# Substitutions at the interface between a nanobody and a DMP19-family protein

The target is the DNA mimic protein DMP19 C-terminal domain-containing protein from *Blastococcus* sp. TF02-9.

Target sequence: MGHRVLGHPWRTGALPRVVCMTSVDVWSLYKTHADDRSLLSPAQRQVMAVCDWRQEVNADGFENYFRAWGGDTAEEALALLPTVLGDDWAKLLREGMDLLGSPYPIDADSRTNRIDQGQFTDALNGLDERFYALEGSTDADARLNDFVRTEAVGEWPPQNRGPERSFFGRLRRQR

Starting nanobody, numbered sequentially: DVQLQASGGGSVQAGGSLRLSCVASQNILRFNSMGWYRQVPGSQRERVALIFRGYAFYAGSVEGRFTISRDNAKNSIYLQMNNLKPEDSAVYYCRAVRRRRYWGQGTQVTVSS

Co-folded model of the target and the binder:
């Protein structure tokens, strides 16, 4: 049961959804929803998982993604990647997850132990470089924005006004 | 090959402010991310602040006190550090990601009680 966007009555039906969503910014949505995904649809959660991966690898690489909470959502990211970014992106994440074994360890402590025991640093650094090349050759933001406009369409929940989340590297829009 | 030149470190009393600067040798709009890291002797280097896709990320310990910013025309990023505490004392490093990770030289920040 989807909750309406507002805690107050909102105007509905004023504009087509396509027009309303032409201003979609997936990183603004990530800022709003990364710390509390409980009200998101499965497709919206998959978008957040792809953002978890892209944010962390662009910051500190695959090794840190897997050691940190971002790696908790790797399977959700992998499920969406062929559709939104393509098979070459999905292959990268799958290769990284395969290094950690089957089944993929969902908890960060288990992933960290596998990395410490497996001597995977060179392999993970190689995946980083391939990832950075894909980021440079793909407008991944545009593809994610398009997916949100057309496939993860439903209303995104309104921003919760609870305490500011202690999300690692709090997201703030640079002005 | 990316070259990063960090500056602006120094000594300051607790409660004071400093501003770090990092100038890149290439157009920073082409970078996947840039950020500031710090290291205290005997500890691992830690991420302090990051710019990715125009968004800023901060470590919890500096949230509300530090501000990362960029100036695309000057190929630079900055770290404004306010209300400094002795535990902020460290060597601070500028970092960029493009085709791999690149580091600048460290700049020492020392905050005295």
């Amino acid at each position: 049961m989807g909750h309406r966007v507002l805690g107050h009555p909102w105007r509905t039906g004023a504009l087509p959804r396509v027009v309303c969503m032409t201003s979609v910014d997936v990183w603004s949505l990530y800022k709003t929803h990364a710390d509390d995904r409980s009200l998101l649809s499965p497709a919206q959660r998959q978008v957040m998982a792809v953002c978890d991966w892209r944010q962390e690898v662009n910051a500190d690489g695959f090794e840190n993604y897997f050691r940190a909470w971002g790696g908790d959502t790797a399977e959700e990211a992998l499920a969406l990647l062929p559709t939104v970014l393509g098979d070459d992106w999905a292959k990268l994440l799958r290769e990284g997850m395969d290094l950690l074994g089957s089944p993929y360890p969902i908890d960060a402590d288990s992933r960290t132990n596998r990395i410490d025991q497996g001597q995977f640093t060179d392999a993970l650094n190689g995946l980083d470089e391939r990832f950075y090349a894909l980021e440079g050759s793909t407008d991944a933001d545009a593809r994610l924005n398009d997916f949100v406009r057309t496939e993860a369409v439903g209303e995104w929940p309104p921003q919760n006004r609870g305490p500011e989340r202690s999300f690692f590297g709090r997201l703030r829009r640079q002005r | 090959d990316v070259q990063l030149q960090a500056s602006g470190g120094g000594s300051v009393q607790a409660g004071g402010s400093l501003r770090l600067s990092c100038v890149a040798s290439q157009n920073i709009l082409r970078f996947n991310s840039m950020g500031w890291y710090r290291q205290v002797p005997g500890s691992q280097r830690e991420r302090v602040a990051l710019i990715f896709r125009g968004y800023a990320f901060y470590a919890g310990s500096v949230e509300g006190r530090f501000t990362i910013s960029r100036d695309n025309a000057k190929n630079s990023i900055y770290l404004q550090m306010n209300n400094l505490k002795p535990e902020d004392s460290a060597v601070y490093y500028c970092r960029a990601v493009r085709r791999r990770r690149y580091w600048g030289q460290g700049t020492q920040v020392t905050v005295s009680s």

All structures and binding outcomes described here come from calculation, not experiment.

## CDR3 and CDR1

The nanobody substitution R101V is predicted to be severely damaging. In CDR3, R101 forms a salt bridge with target D128 and a hydrogen bond with target N125. Valine can supply neither, which may explain why the mutant cannot be placed reliably.

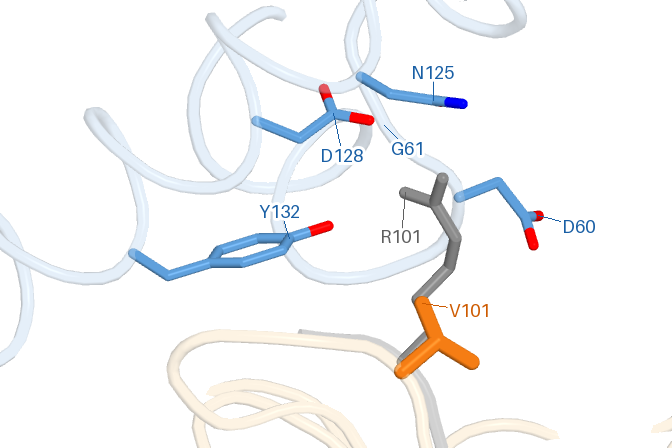
R101V, overlaid on the earlier pose, with the old side chain gray, the new one orange, and target D60, G61, N125, D128 and Y132 blue. These views use one predicted model apiece and draw its polar contacts as dashes; only those that persist from model to model count as bonds in the text.

The calculation strongly disfavors N32Q in CDR1. Asparagine hydrogen-bonds to target N58, whereas the longer glutamine lies against target E135. The binder shifts, and its S33 and Y37 lose hydrogen bonds to target N58 and D60, suggesting that the cost spreads beyond one residue.

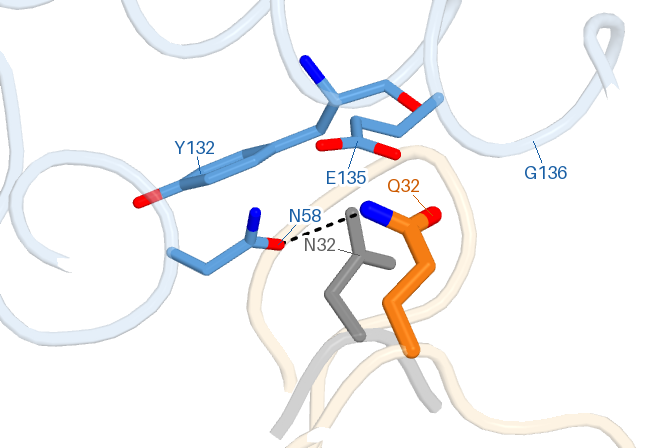
N32Q beside target N58, Y132 and E135.

## CDR2 and the surface around target W27

N32D/F52V is expected to hurt greatly and yields no dependable model. F52 in CDR2 ordinarily covers target W27, Q55 and N58. Valine offers less surface, while aspartate adds a charge beside target N58; either could be responsible.

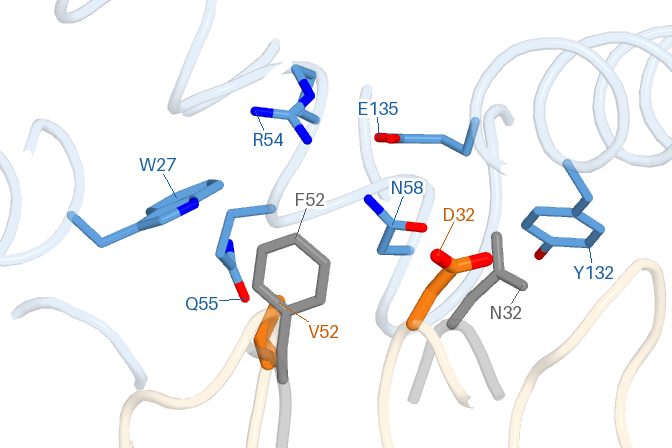
N32D/F52V with target W27, Q55, N58 and Y132.

L50I is predicted to be tolerated, without gain, so the starting design remains the baseline. The side chain trades target A59 for target F168, which the binder's own A59 also reaches. Losses elsewhere, including the salt bridge from binder E63 to target R170, may offset this packing.

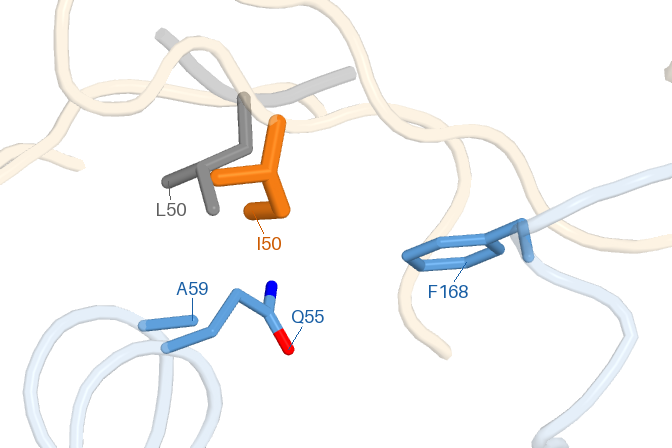
L50I near target Q55, A59 and F168.

Y55N/R99G is predicted to destabilize the complex severely, leaving its arrangement uncertain. Y55 hydrogen-bonds to target D25 and R173 and rests against target W27 and L171 to R173, while R99 in CDR3 only grazes the surface. Loss of the tyrosine is the likelier cause, although it is not tested alone.

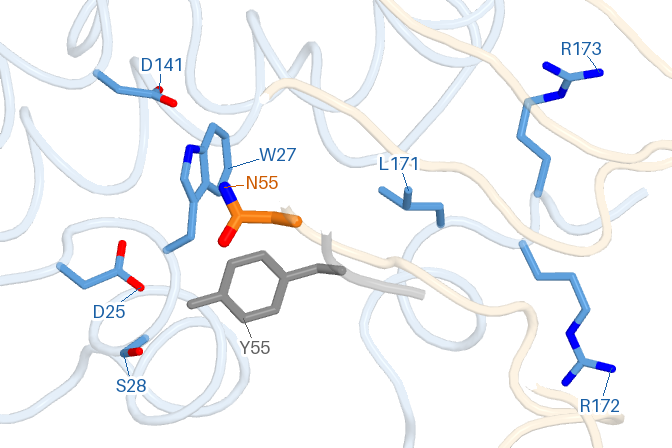
Y55N among target D25, W27, L171, R172 and R173.

R53S is favored by the calculation and becomes the baseline. Arginine forms salt bridges with target E135 and D141 but also sits near the positive target R54. Serine hydrogen-bonds to target W27 and D141, and binder F52 and F57 gain packing on target R54 and W27, respectively. Relief of repulsion and crowding plausibly outweighs the lost salt bridges.

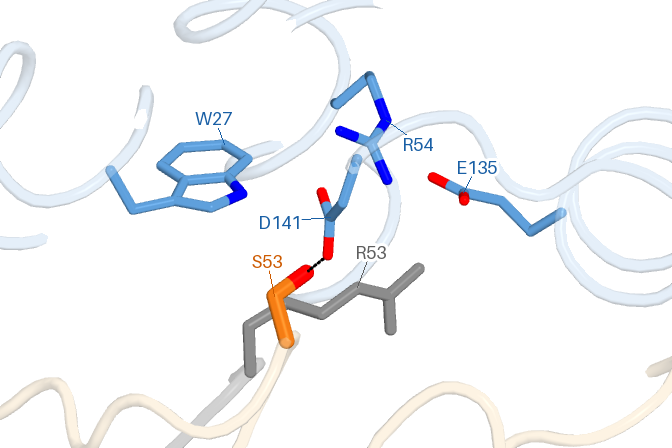
R53S with target W27, R54, E135 and D141.

On this background, Y55T/R99G/R100E is expected to hurt. The binder moves, position 55 exchanges target D25 and W27 for target K31, and binder N32 loses a hydrogen bond to the backbone of target Y132. Both CDR3 positions remain peripheral, but removing two arginines and adding a glutamate near target E129 could carry an electrostatic cost.

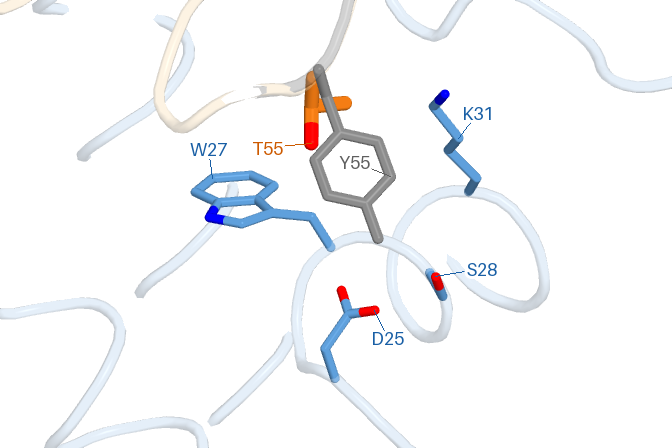
Y55T beside target D25, W27, S28 and K31.

F52H is strongly disfavored, and the calculation finds no convincing binding mode. Phenylalanine lies against target W27, R54, Q55 and N58. Histidine is also aromatic, but smaller and more polar, so this patch appears to need a substantial nonpolar ring.

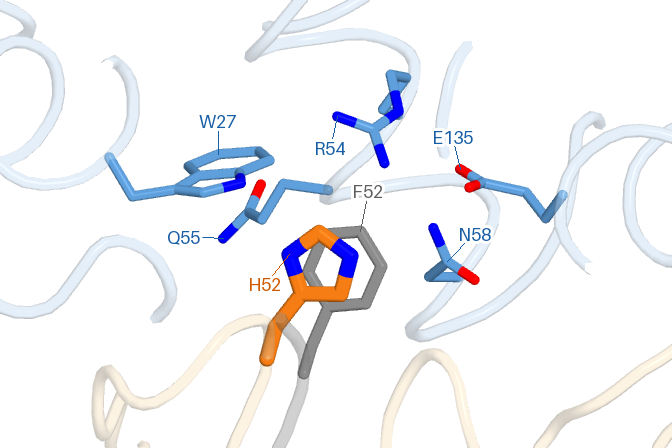
F52H among target W27, R54, Q55 and N58.

N32V/Y55T/R101P is predicted to be advantageous and joins R53S in the baseline. In a shifted pose, V32 meets target Y132 and E135, T55 touches target W27, and binder E63 gains a salt bridge with target K31. P101 makes no persistent contact. No single substitution can take the credit, but neither Y55 nor the R101 salt bridge is indispensable in this setting.

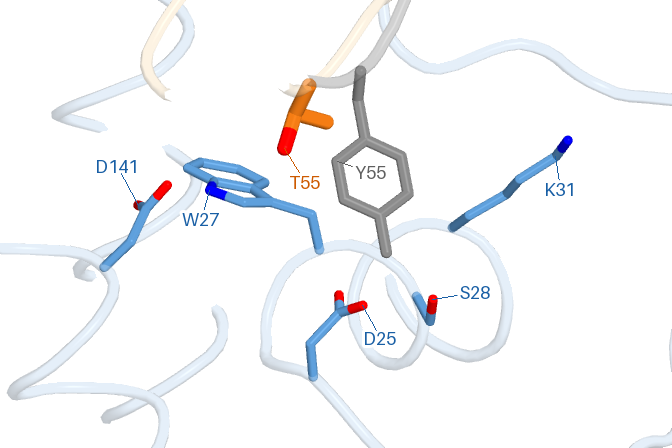
Y55T with target D25, W27, S28, K31 and D141.

The calculation disfavors F52A/S53G/A59L. Alanine keeps only target W27 from the phenylalanine's patch, and glycine loses serine's hydrogen bond to target D141. L59 reaches target F168 as the binder moves, but the new contacts apparently fail to compensate for trimming CDR2.

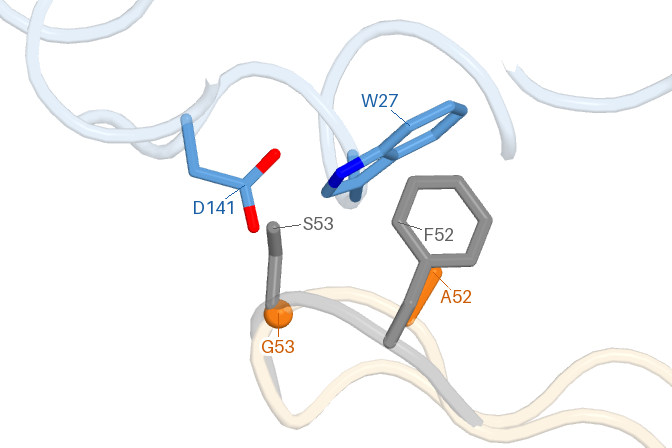
F52A and S53G near target W27 and D141, with the old binder overlaid on the new pose.

F57V is predicted to destabilize the complex. This CDR2 phenylalanine spans target W27, Q55, F167 and F168, of which valine reaches only Q55. The ring probably matters because it links aromatic residues from distant parts of the target chain.

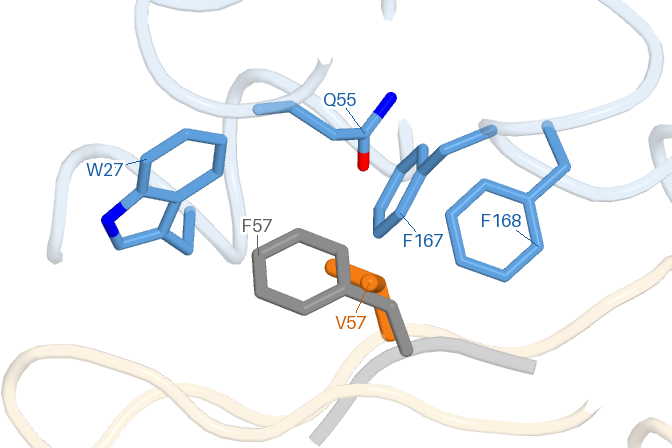
F57V with target W27, Q55, F167 and F168.

## The CDR1 periphery and the target backbone at N58 and A59

L29S is expected to help and is carried forward. Neither residue at this CDR1 position contacts the target consistently, although binder S53 gains a hydrogen bond to target R54. The effect may be indirect; local contacts do not explain it.

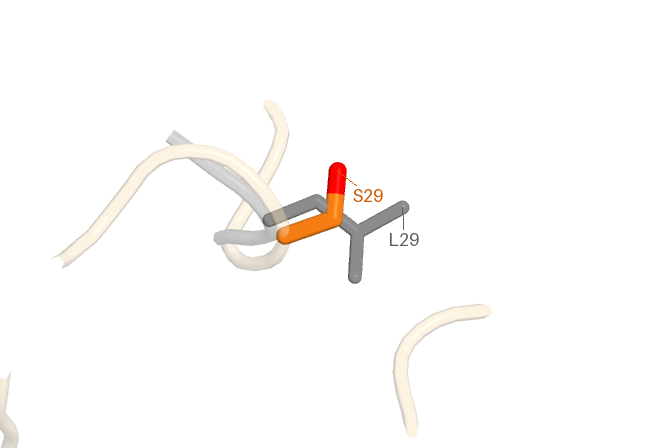
L29S, with no target residue close enough to draw.

For R95V, the prediction is severe damage, with no trustworthy pose. This CDR3 arginine hydrogen-bonds to target Y132 and to the backbone of target N58 and A59. Valine has neither the reach nor the side-chain donors, so an anchor is probably lost.

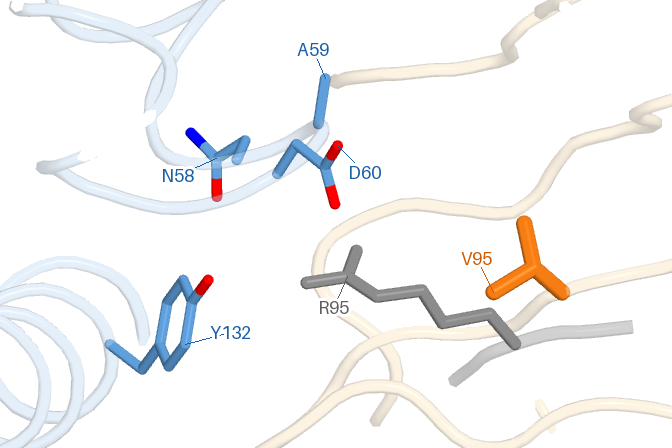
R95V beside target N58, A59, D60 and Y132.

## CDR2 between target K31 and F168

F57V/Y58L is disfavored by the calculation. Here V57 retains target F167 and F168 but gives up target W27 and Q55, again covering only part of the phenylalanine's footprint. Binder position 58 also loses its backbone hydrogen bond to target S166, which may add to the cost.

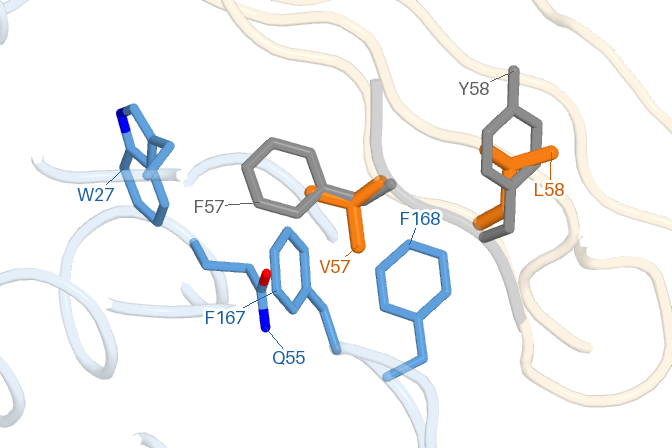
F57V/Y58L near target W27, Q55, F167 and F168.

S33Y/Y58W/V97K is predicted to destabilize the complex greatly. In the baseline, S33 hydrogen-bonds to the backbone of target N58, the Y58 backbone bonds to target S166, and V97 rests on target Y132. All three replacements are larger, making crowding plausible, but the model is too uncertain to locate the problem.

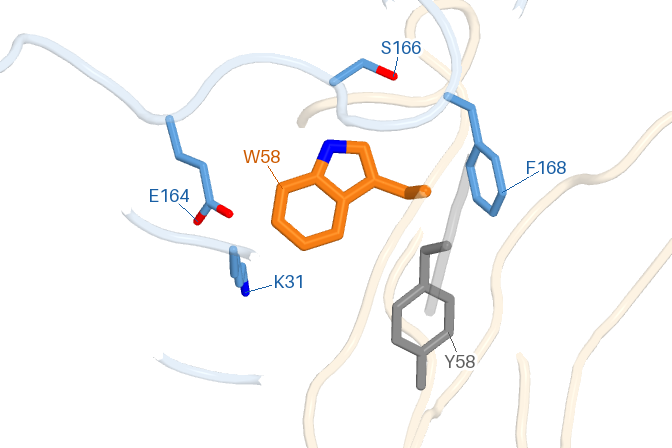
Y58W with target K31, E164, S166 and F168.

G54S/A56P is predicted to stabilize the complex and enters the baseline. Neither original residue has a lasting target contact in the preceding design. Now the P56 backbone hydrogen-bonds to target K31, while S54 brushes target D25. Between them, T55 gains packing on target K31 and a hydrogen bond to the backbone of target S28, although binder S33 releases target N58. Proline may hold the loop in a suitable shape, but its contribution cannot be separated from serine's.

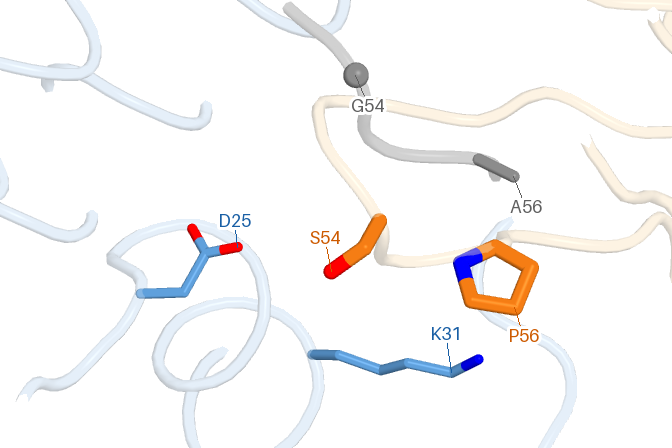
G54S/A56P beside target D25 and K31.

## The assembled interface

The best design carries L29S/N32V/R53S/G54S/Y55T/A56P/R101P. The calculation favors it strongly over the starting nanobody and models its interface with confidence.

Final sequence: DVQLQASGGGSVQAGGSLRLSCVASQNISRFVSMGWYRQVPGSQRERVALIFSSTPFYAGSVEGRFTISRDNAKNSIYLQMNNLKPEDSAVYYCRAVRRRPYWGQGTQVTVSS

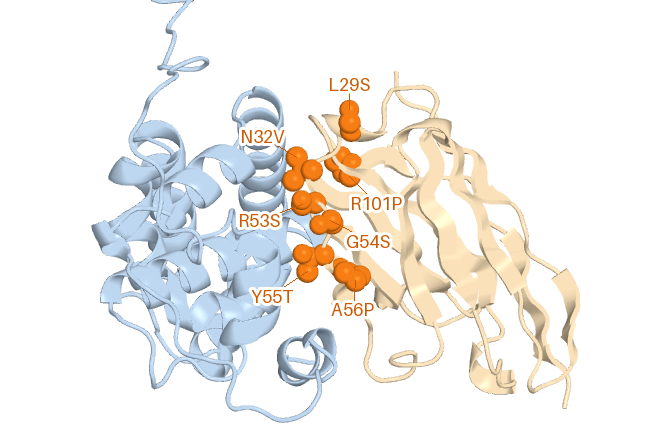
The final complex, with the target pale blue, the binder pale orange, and side chains that differ from the start as orange spheres.

The predictions favor a binder with two nonpolar aromatic rings in CDR2: F52 against target W27, Q55 and N58, and F57 linking target W27 to F167 and F168. They also favor a long hydrogen-bond donor, R95, directed at the backbone of target N58 and A59. Single substitutions support all three. Framework R47 forms salt bridges with target E56 and D60, though its importance is untested.

Around this core, the calculation prefers serine to arginine at binder position 53, near target R54, and serine to leucine at position 29, while position 50 accepts leucine or isoleucine. V32, S54, T55, P56 and P101 are supported only in combination. The changes to avoid, on these predictions, are shrinking either phenylalanine, making position 52 polar, removing R95, and introducing glutamine at 32 or valine at 101 alone. Enlarging binder positions 33, 58 and 97 together is also disfavored.